The surface covered in this study combines short stretches of helix and strand with several loops, and mixes hydrophobic, polar and charged side chains. It belongs to a bacterial dinitrogenase iron-molybdenum cofactor biosynthesis domain-containing protein, of which the sequence below may be a single domain. The binder was a nanobody of 119 residues, numbered sequentially along its chain rather than by an antibody convention. Every structure and outcome described here was predicted by computation, and none was measured.

Target sequence: MKVCIPVQENKGLESIAYNHFGSAPFFLIYDLESEQIKVIENEDLHHAHGMCQPLKALGGEMVDAILVGGIGAGALMKLSNQGIKAYRVANETVLKNIERLKRNELAEFSMNNSCDHHDCGH

Starting nanobody: QVQLVESGGGLVQAGGSLRLSCAASGYIFGIFKMGWYRQAPGKERELVAGIWWSDGNTYYADSVKGRFTISRDNAKNTVYLQMNSLKPEDTAVYYCAAKFMSPGNKTYWGQGTQVTVSS

The two are predicted to dock like this:
């Protein structure tokens, strides 16, 4: 299982999980099985209105989950359509949030709980 | 410790329908998601459809939306893929997959079932 954690700065497992998926400069990809880390640059930082491309932002990496403080309904819908689940996290280290994920302690973002289901929003 | 058994593949004419089944057995505690992938000769394996096990919500590849429907039977730990309006480009080996949060965070694959759509 591979997990993507948006981060402002790359400090490995000590990086702090970022509050917004679409504006994060980096994504940390953690493989729960091998415990290997990969860091990628967000290639979708600037996009036209209604043209968000969350899969382009991931640079073609296949992930199963996103751990983030917030995500727009449009990005959530597009990621969900590719089998990627988003979990809500606080500003804690990547390591701590991964441990909480393994314990099933993270709340899921849901289309039913989205504030704005009409947008590929921020 | 987990076995996935696919069935329901075969030869069908374009525009026809098939229904695939995938039964999970063994130590099946902690399923995160189950679904279907396919691989045509000379191509990489691609997502077809899946279900998150916690809430039963479904997701589909764009190429199959509106034609394929995934469903599940929780009592039997089985997923189904109803494939309608089949096209020759749907010809592939179809693999069932189950991903687990625990134990070991592994992905298990079935042996695959051939689907062939003739024109």
């Amino acid at each position: 299982m591979k997990v993507c954690i948006p981060v402002q700065e790359n400090k490995g497992l000590e990086s702090i999980a970022y509050n917004h998926f679409g504006s994060a400069p980096f994504f940390l990809i953690y493989d729960l099985e091998s415990e290997q880390i990969k860091v990628i640059e967000n290639e979708d930082l600037h996009h036209a209105h209604g043209m968000c491309q969350p899969l382009k932002a991931l640079g073609g990496e296949m992930v199963d989950a996103i751990l983030v403080g917030g995500i727009g309904a449009g990005a959530l819908m597009k990621l969900s359509n590719q089998g990627i689940k988003a979990y809500r996290v606080a500003n804690e280290t990547v390591l701590k949030n991964i441990e909480r994920l393994k314990r099933n302690e993270l709340a899921e973002f849901s289309m039913n709980n989205s504030c704005d289901h009409h947008d590929c929003g921020h | 410790q987990v076995q996935l058994v696919e069935s329901g593949g075969g030869l069908v004419q374009a525009g026809g329908s098939l229904r695939l089944s995938c039964a999970a057995s063994g130590y099946i505690f902690g399923i995160f998601k189950m679904g279907w992938y396919r691989q045509a000769p000379g191509k990489e394996r691609e997502l077809v459809a899946g279900i998150w096990w916690s809430d039963g919500n479904t997701y589909y590849a764009d190429s199959v939306k509106g034609r394929f429907t995934i469903s599940r039977d929780n009592a039997k730990n089985t997923v189904y893929l109803q494939m309608n309006s089949l096209k020759p480009e749907d010809t592939a080996v179809y693999y069932c997959a189950a991903k687990f949060m625990s134990p070991g965070n592994k992905t298990y694959w079935g042996q695959g079932t051939q689907v062939t759509v003739s024109s």

Each mutant was made from the best design so far, called the template, and compared with it. The first template was the starting nanobody, which could not be placed on the target with confidence.

## Mutant 1: Phe32Arg and Asp55Asn

The binder's Phe32 in CDR1 became arginine, and Asp55 in CDR2 became asparagine. Neither original residue had contacts that could be assigned. The pair was computed to be unfavorable and was dropped. The mutant's position was also uncertain, leaving no structural explanation and no way to separate the replacements.

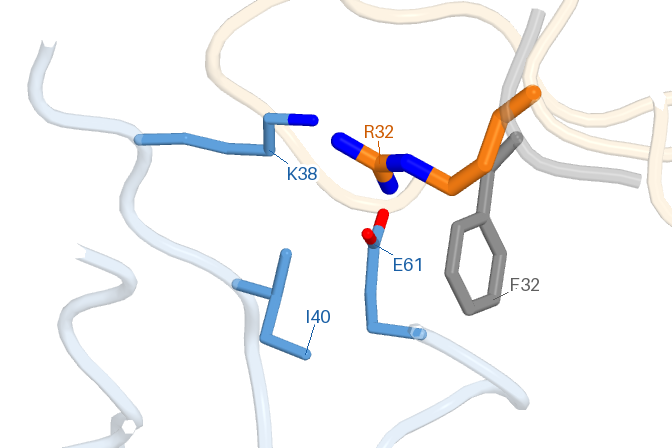
Phe32Arg near target Lys38, Ile40 and Glu61, with the old binder laid onto the new pose, the old side chain gray, the new one orange and target residues blue. The close-ups each come from a single predicted structure, whose polar contacts are dashed; the discussion ignores those that don't recur across predictions.

## Mutant 2: Trp52Phe

Trp52 in the binder's CDR2, likewise without known partners, was reduced to phenylalanine. This was computed to be strongly favorable, and the mutant became the template. The nanobody now had a defined position, with Phe52 lying against target Gly83, Ile84 and Lys85. Glycine has no side chain and leaves its backbone accessible to a flat ring. A phenyl group probably fitted this spot where the larger indole did not.

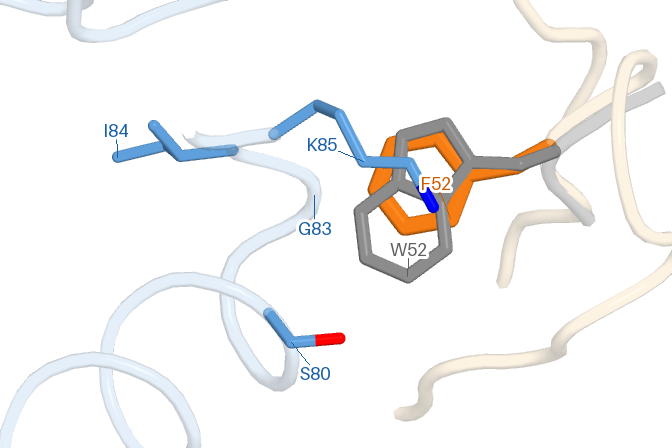
Trp52Phe with target Ser80, Gly83, Ile84 and Lys85.

## Mutant 3: Phe52Arg and Phe100Tyr

Arginine replaced the binder ring lying on target Gly83, Ile84 and Lys85, while CDR3's Phe100, which grazed target Met1, gained a hydroxyl. The combination was computed to be highly unfavorable. No reliable pose remained. Exchanging a hydrophobic ring for a positive charge beside target Lys85 was a plausible cause, although Tyr100 may have contributed.

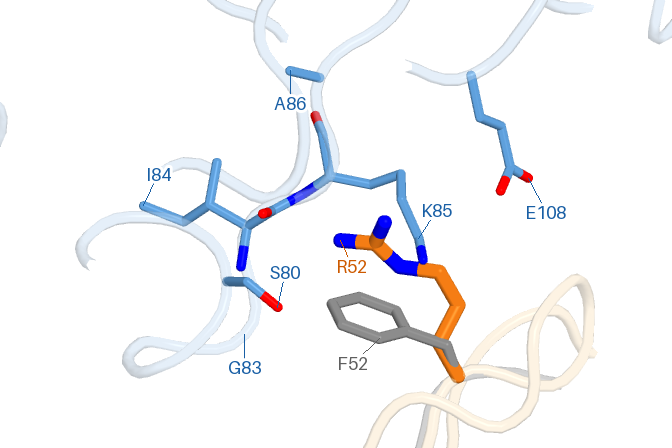
Phe52Arg, with the mutant laid onto the template's pose, near target Gly83, Ile84, Lys85 and Glu108.

## Mutant 4: Phe52Tyr and Ser102Gln

Here the binder's Phe52, still on target Gly83 to Lys85, became tyrosine, and Ser102 in CDR3, in glancing contact with target Lys102, became glutamine. Together they were computed to be markedly unfavorable. The nanobody could no longer be placed confidently. The site may have lacked room or a partner for the tyrosine hydroxyl, but the longer Gln102 could also have interfered.

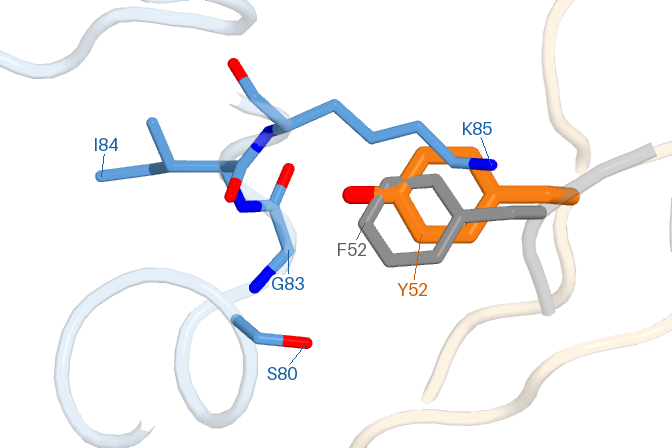
Phe52Tyr with target Ser80, Gly83, Ile84 and Lys85.

## Mutant 5: Phe32Trp and Phe52Gln

The binder's Phe32, which rested against target Met1, Asp64, Lys85 and Tyr87, was enlarged to tryptophan. Phe52, on the Gly83 to Lys85 stretch of the target, became glutamine. The result was computed to be strongly unfavorable, and the pose became uncertain. Crowding at position 32, loss of the ring at 52, or both could have been responsible.

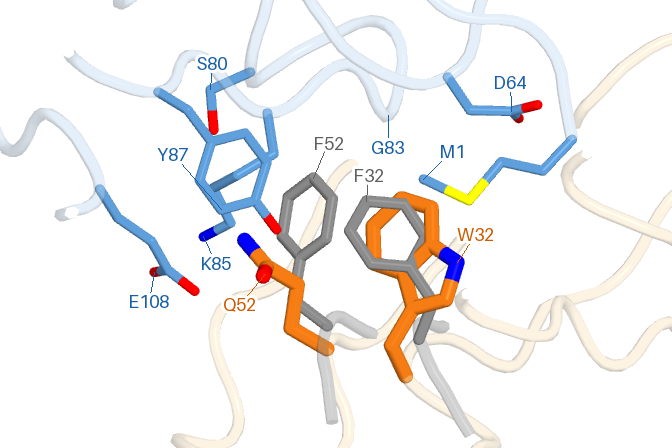
Phe32Trp and Phe52Gln, with the mutant laid onto the template's pose, near target Met1, Asp64, Gly83, Lys85 and Tyr87.

## Mutant 6: Ser102Gly

This replacement removed the side chain of the binder's Ser102, which only brushed target Lys102. It was computed to be about neutral, so the template stayed. Glycine kept the same faint contact, suggesting that the serine hydroxyl contributed little.

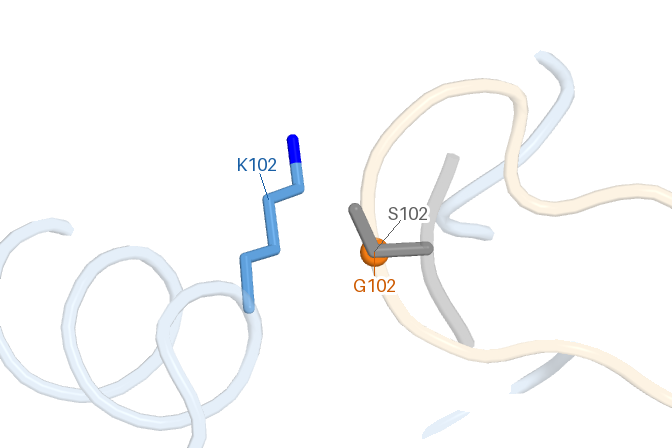
Ser102Gly with target Lys102.

## Mutant 7: Phe52Leu and Gly104Ala

Leucine took the place of the binder's Phe52 over target Gly83, Ile84 and Lys85. In CDR3, Gly104, which lightly touched target Glu33, became alanine. This mutant was computed to be very unfavorable and had no dependable pose. Leucine is hydrophobic but lacks a flat face, which may have mattered. Alternatively, alanine may have restricted a loop shape that glycine allowed.

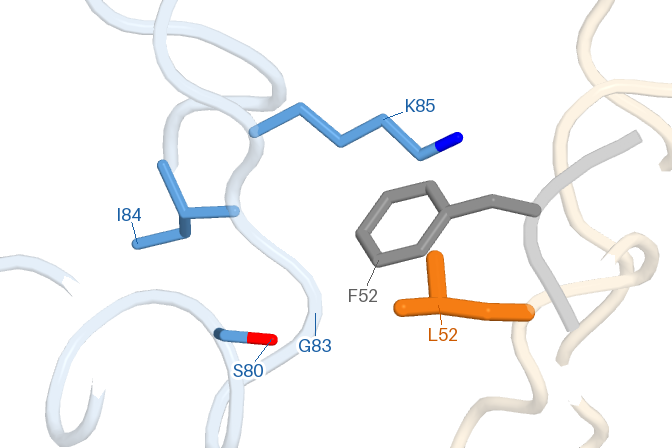
Phe52Leu with target Ser80, Gly83, Ile84 and Lys85.

## Mutant 8: Phe100Leu

The binder's Phe100, in marginal contact with target Met1, was changed to leucine. The replacement was computed to be unfavorable. Leu100 made no consistent contact with the target, and the neighboring binder residue Met101 lost its packing against target Leu101. The ring may therefore have helped to shape CDR3, influencing the interface mainly through its neighbors.

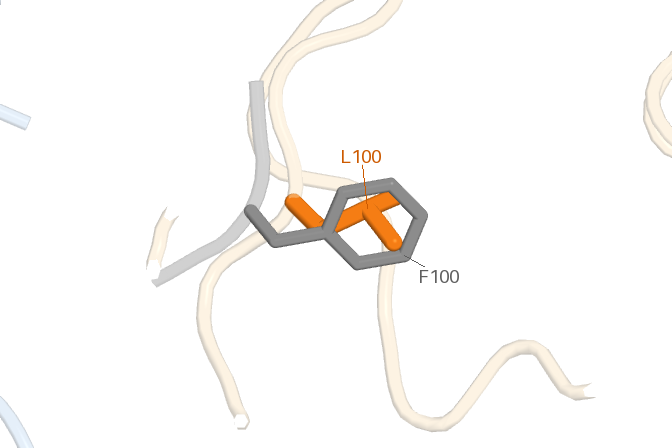
Phe100Leu, with no target residue close enough to be drawn.

## Mutant 9: Tyr59Phe

Tyr59 in the binder's CDR2 lay across target Asn81, Gln82 and Gly83, where a helix gives way to a loop. Removing its hydroxyl was computed to make little difference, and tyrosine was retained. Phe59 still met Asn81 and Gly83, though no longer Gln82, so the ring seemed to provide most of what this position offered.

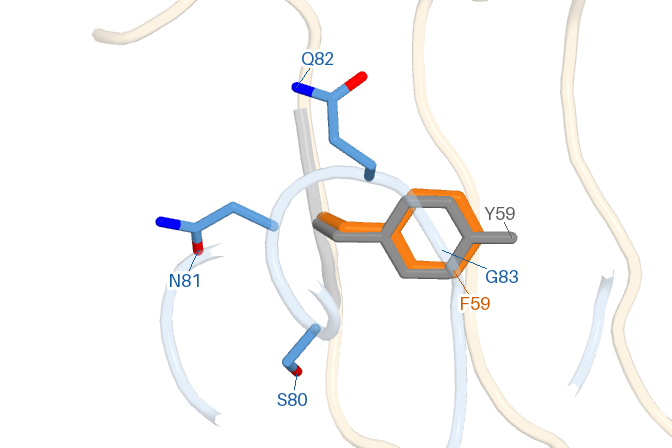
Tyr59Phe with target Ser80, Asn81, Gln82 and Gly83.

## Mutant 10: Phe32Ile

Isoleucine was substituted for the binder's Phe32, which touched target Met1, Asp64, Lys85 and Tyr87. On its own, this was computed to be strongly unfavorable. Confidence in the pose was lost. Hydrophobicity alone was evidently insufficient, perhaps because a shorter, branched side chain could not span these residues as a ring did.

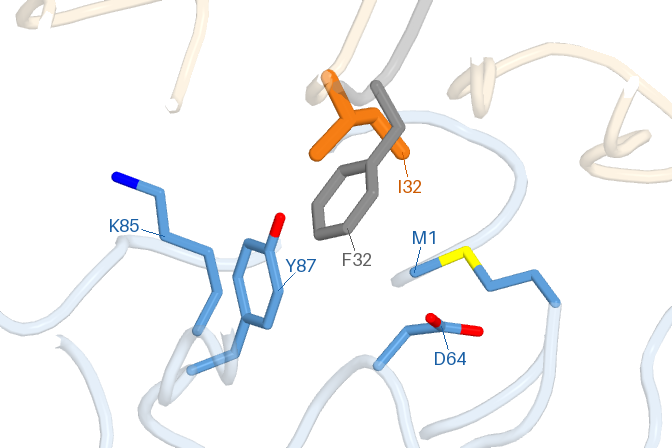
Phe32Ile with target Met1, Asp64, Lys85 and Tyr87.

## Mutant 11: Asp55His

The binder's Asp55 formed a salt bridge with target Lys85, while also sitting near the like charge of target Glu108. Its replacement by histidine was computed to be highly unfavorable, leaving no trustworthy pose. Histidine is bulkier and carries no negative charge. The attraction to Lys85 was probably worth more than any relief from repulsion by Glu108.

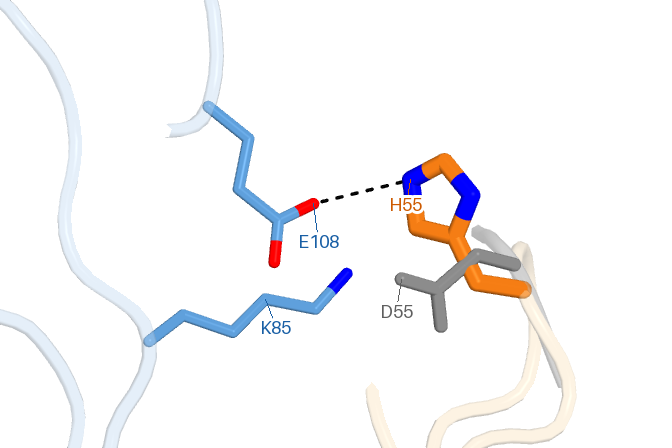
Asp55His with target Lys85 and Glu108.

## Mutant 12: Asn105Trp

Asn105 in the binder's CDR3, which leaned on target Leu32, became tryptophan. The change was computed to be favorable, and this mutant became the template. Trp105 reached target Met1, Leu32, Tyr87 and Leu101 and formed a hydrogen bond with the Leu101 backbone. An indole offers a broad hydrophobic face and a hydrogen bond donor, which likely suited this largely nonpolar patch.

The rest of the interface adjusted. Binder Lys99 gained contact with target Met1, and the backbone of binder Thr107 bonded to target Glu33. Meanwhile, binder Phe32 lost contact with target Asp64 and Tyr87, and binder Ser54 lost a hydrogen bond to target Glu108.

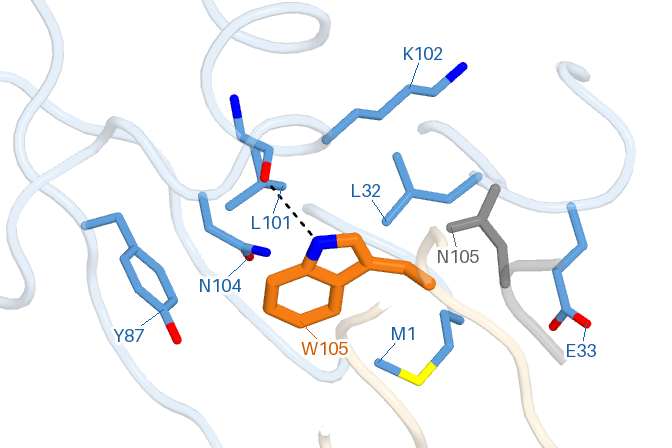
Asn105Trp with target Met1, Leu32, Tyr87, Leu101 and nearby residues.

## Mutant 13: Phe32Arg

Arginine was tried alone in place of the binder's Phe32, which now rested on target Met1 and Lys85. It was computed to be strongly unfavorable. Arg32 made hydrogen bonds to target Tyr87 and the Asp64 backbone, but gave up the ring's packing. Elsewhere, the backbone of binder Tyr60 bonded to target Gln82, while the Thr107 bond to target Glu33 disappeared. The new polar contacts apparently could not make up for the ring, and a positive charge near target Lys85 may have added to the cost.

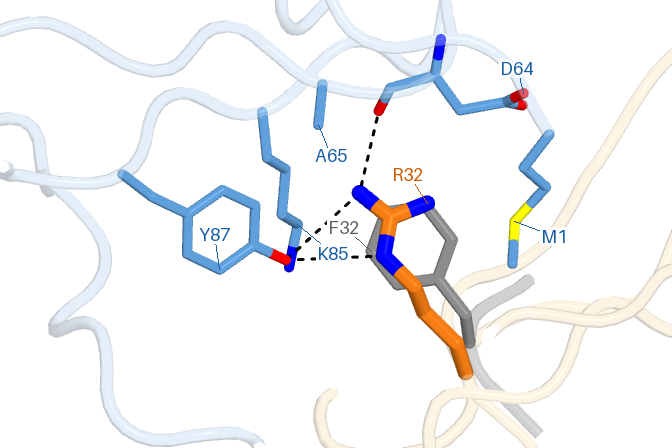
Phe32Arg with target Met1, Asp64, Ala65, Lys85 and Tyr87.

## Mutant 14: Thr58Ala

Thr58 in the binder's CDR2, which had no persistent contact with the target, was trimmed to alanine. The effect was computed to be essentially neutral, and the template was unchanged. Ala58 also stayed clear of the target, as expected for a side chain outside the interface.

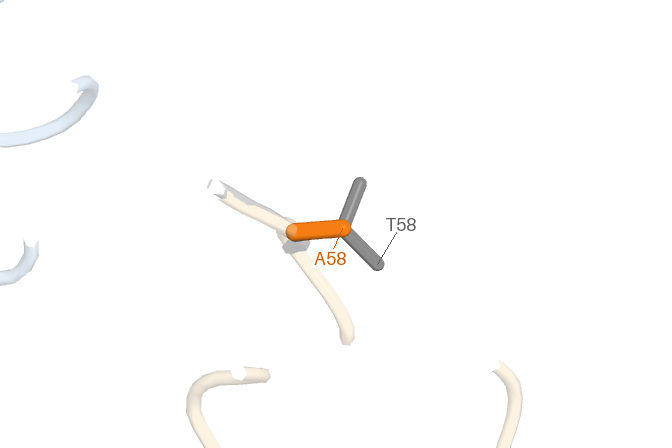
Thr58Ala, with no target residue near enough to be shown.

## Mutant 15: Phe52Gln

The binder's Phe52, by now covering target Ser80 as well as Gly83, Ile84 and Lys85, became glutamine with no accompanying replacement. This was computed to be very unfavorable. Gln52 still touched Gly83 and Lys85 and bonded to the Gly83 backbone, but lost Ser80 and Ile84. Binder Tyr59 also lost target Asn81.

New hydrogen bonds from binder Asn57 to target Ser80, and from binder Thr107 to target Glu33, did not compensate. The site seemed to favor close coverage by a nonpolar ring over added hydrogen bonds.

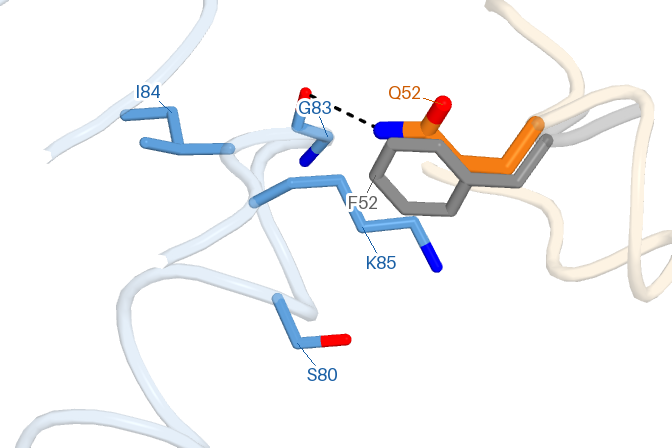
Phe52Gln with target Ser80, Gly83, Ile84 and Lys85.

## Mutant 16: Phe32Tyr and Lys106Arg

The binder's Phe32, against target Met1 and Lys85, became tyrosine, and Lys106 in CDR3, which skimmed target Met1 and Glu33, became arginine. The pair was computed to be favorable and was carried into the template. Tyr32 lay against target Met1, Asp64 and Lys85 and formed hydrogen bonds with the backbones of Asp64 and Lys85. Arg106 remained as peripheral as the lysine had been.

Binder Leu47 also met target Gln82, and Trp105 gained a hydrogen bond to target Asn104, although Thr107 lost its bond to target Glu33. Keeping the ring while adding a hydroxyl was the likelier source of the gain, but neither replacement was tested alone.

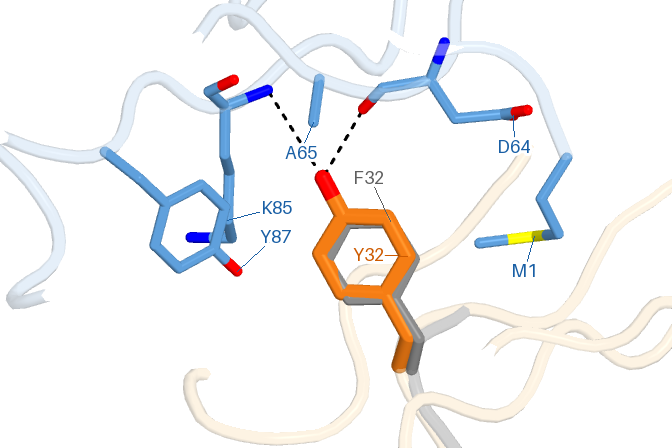
Phe32Tyr with target Met1, Asp64, Ala65, Lys85 and Tyr87.

## Mutant 17: Lys99Leu

Lys99 in the binder's CDR3 lay against target Met1 and Asp64 and made a salt bridge with the latter. Replacing it with leucine was computed to be strongly unfavorable. Leu99 touched the same residues but could not pair with the charge. Binder Tyr32 also lost Met1 and Asp64, including its bond to the Asp64 backbone. New hydrogen bonds from Tyr32 to target Tyr87 and from the binder's Thr107 backbone to target Glu33 did not offset this. The lysine probably both balanced Asp64 and helped to keep Tyr32 seated.

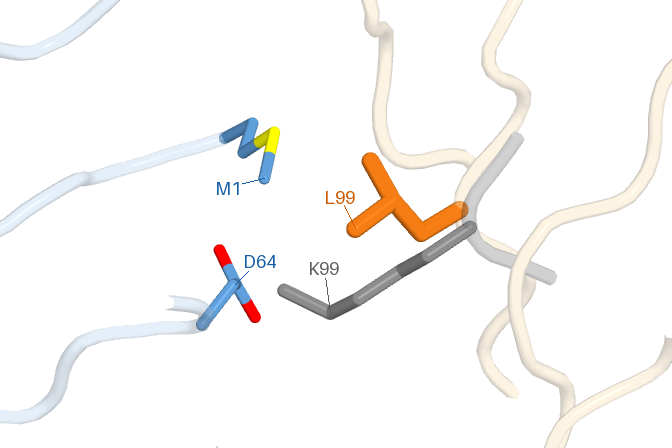
Lys99Leu with target Met1 and Asp64.

## What this target wants from a binder

The best design was mutant 16, carrying Phe32Tyr, Trp52Phe, Asn105Trp and Lys106Arg. It was computed to be far more favorable than the starting nanobody, and its interface was predicted with confidence.

Final nanobody: QVQLVESGGGLVQAGGSLRLSCAASGYIFGIYKMGWYRQAPGKERELVAGIFWSDGNTYYADSVKGRFTISRDNAKNTVYLQMNSLKPEDTAVYYCAAKFMSPGWRTYWGQGTQVTVSS

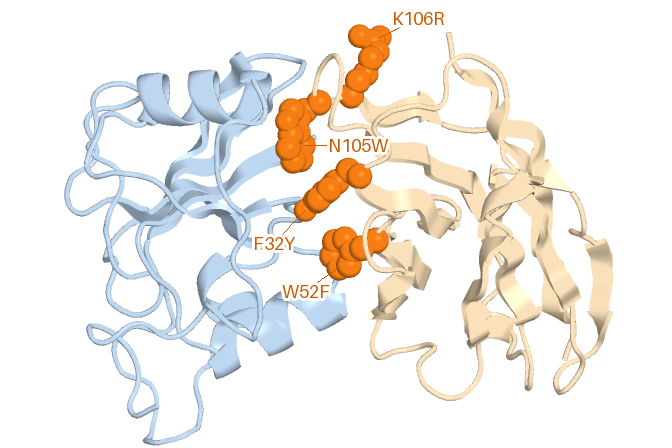
The whole final complex, with the target pale blue, the binder pale orange and the side chains that differ from the start shown as orange spheres.

The predictions favored aromatic side chains matched to their sites: phenylalanine at binder position 52 over target Ser80 to Lys85, tryptophan at 105 on the patch of Met1, Leu32, Tyr87 and Leu101, and a six-membered ring at 32. Tyrosine there also reached the target backbone, though its benefit was seen only alongside Arg106.

They also favored complementary charges, with binder Asp55 facing target Lys85 and binder Lys99 facing target Asp64. Binder Lys33 formed another salt bridge to Asp64, and framework Tyr37 and Leu47 touched target Met62 and Gln82, but these positions were never varied. Phe100 was better kept despite its slight contact, whereas Thr58Ala, Tyr59Phe and Ser102Gly were tolerated.

The predictions argued against tryptophan or glutamine at 52, isoleucine or arginine at 32, and removing the charge at 55 or 99. On this surface, extra hydrogen bonds were not predicted to repay the loss of a well-seated ring or a salt bridge.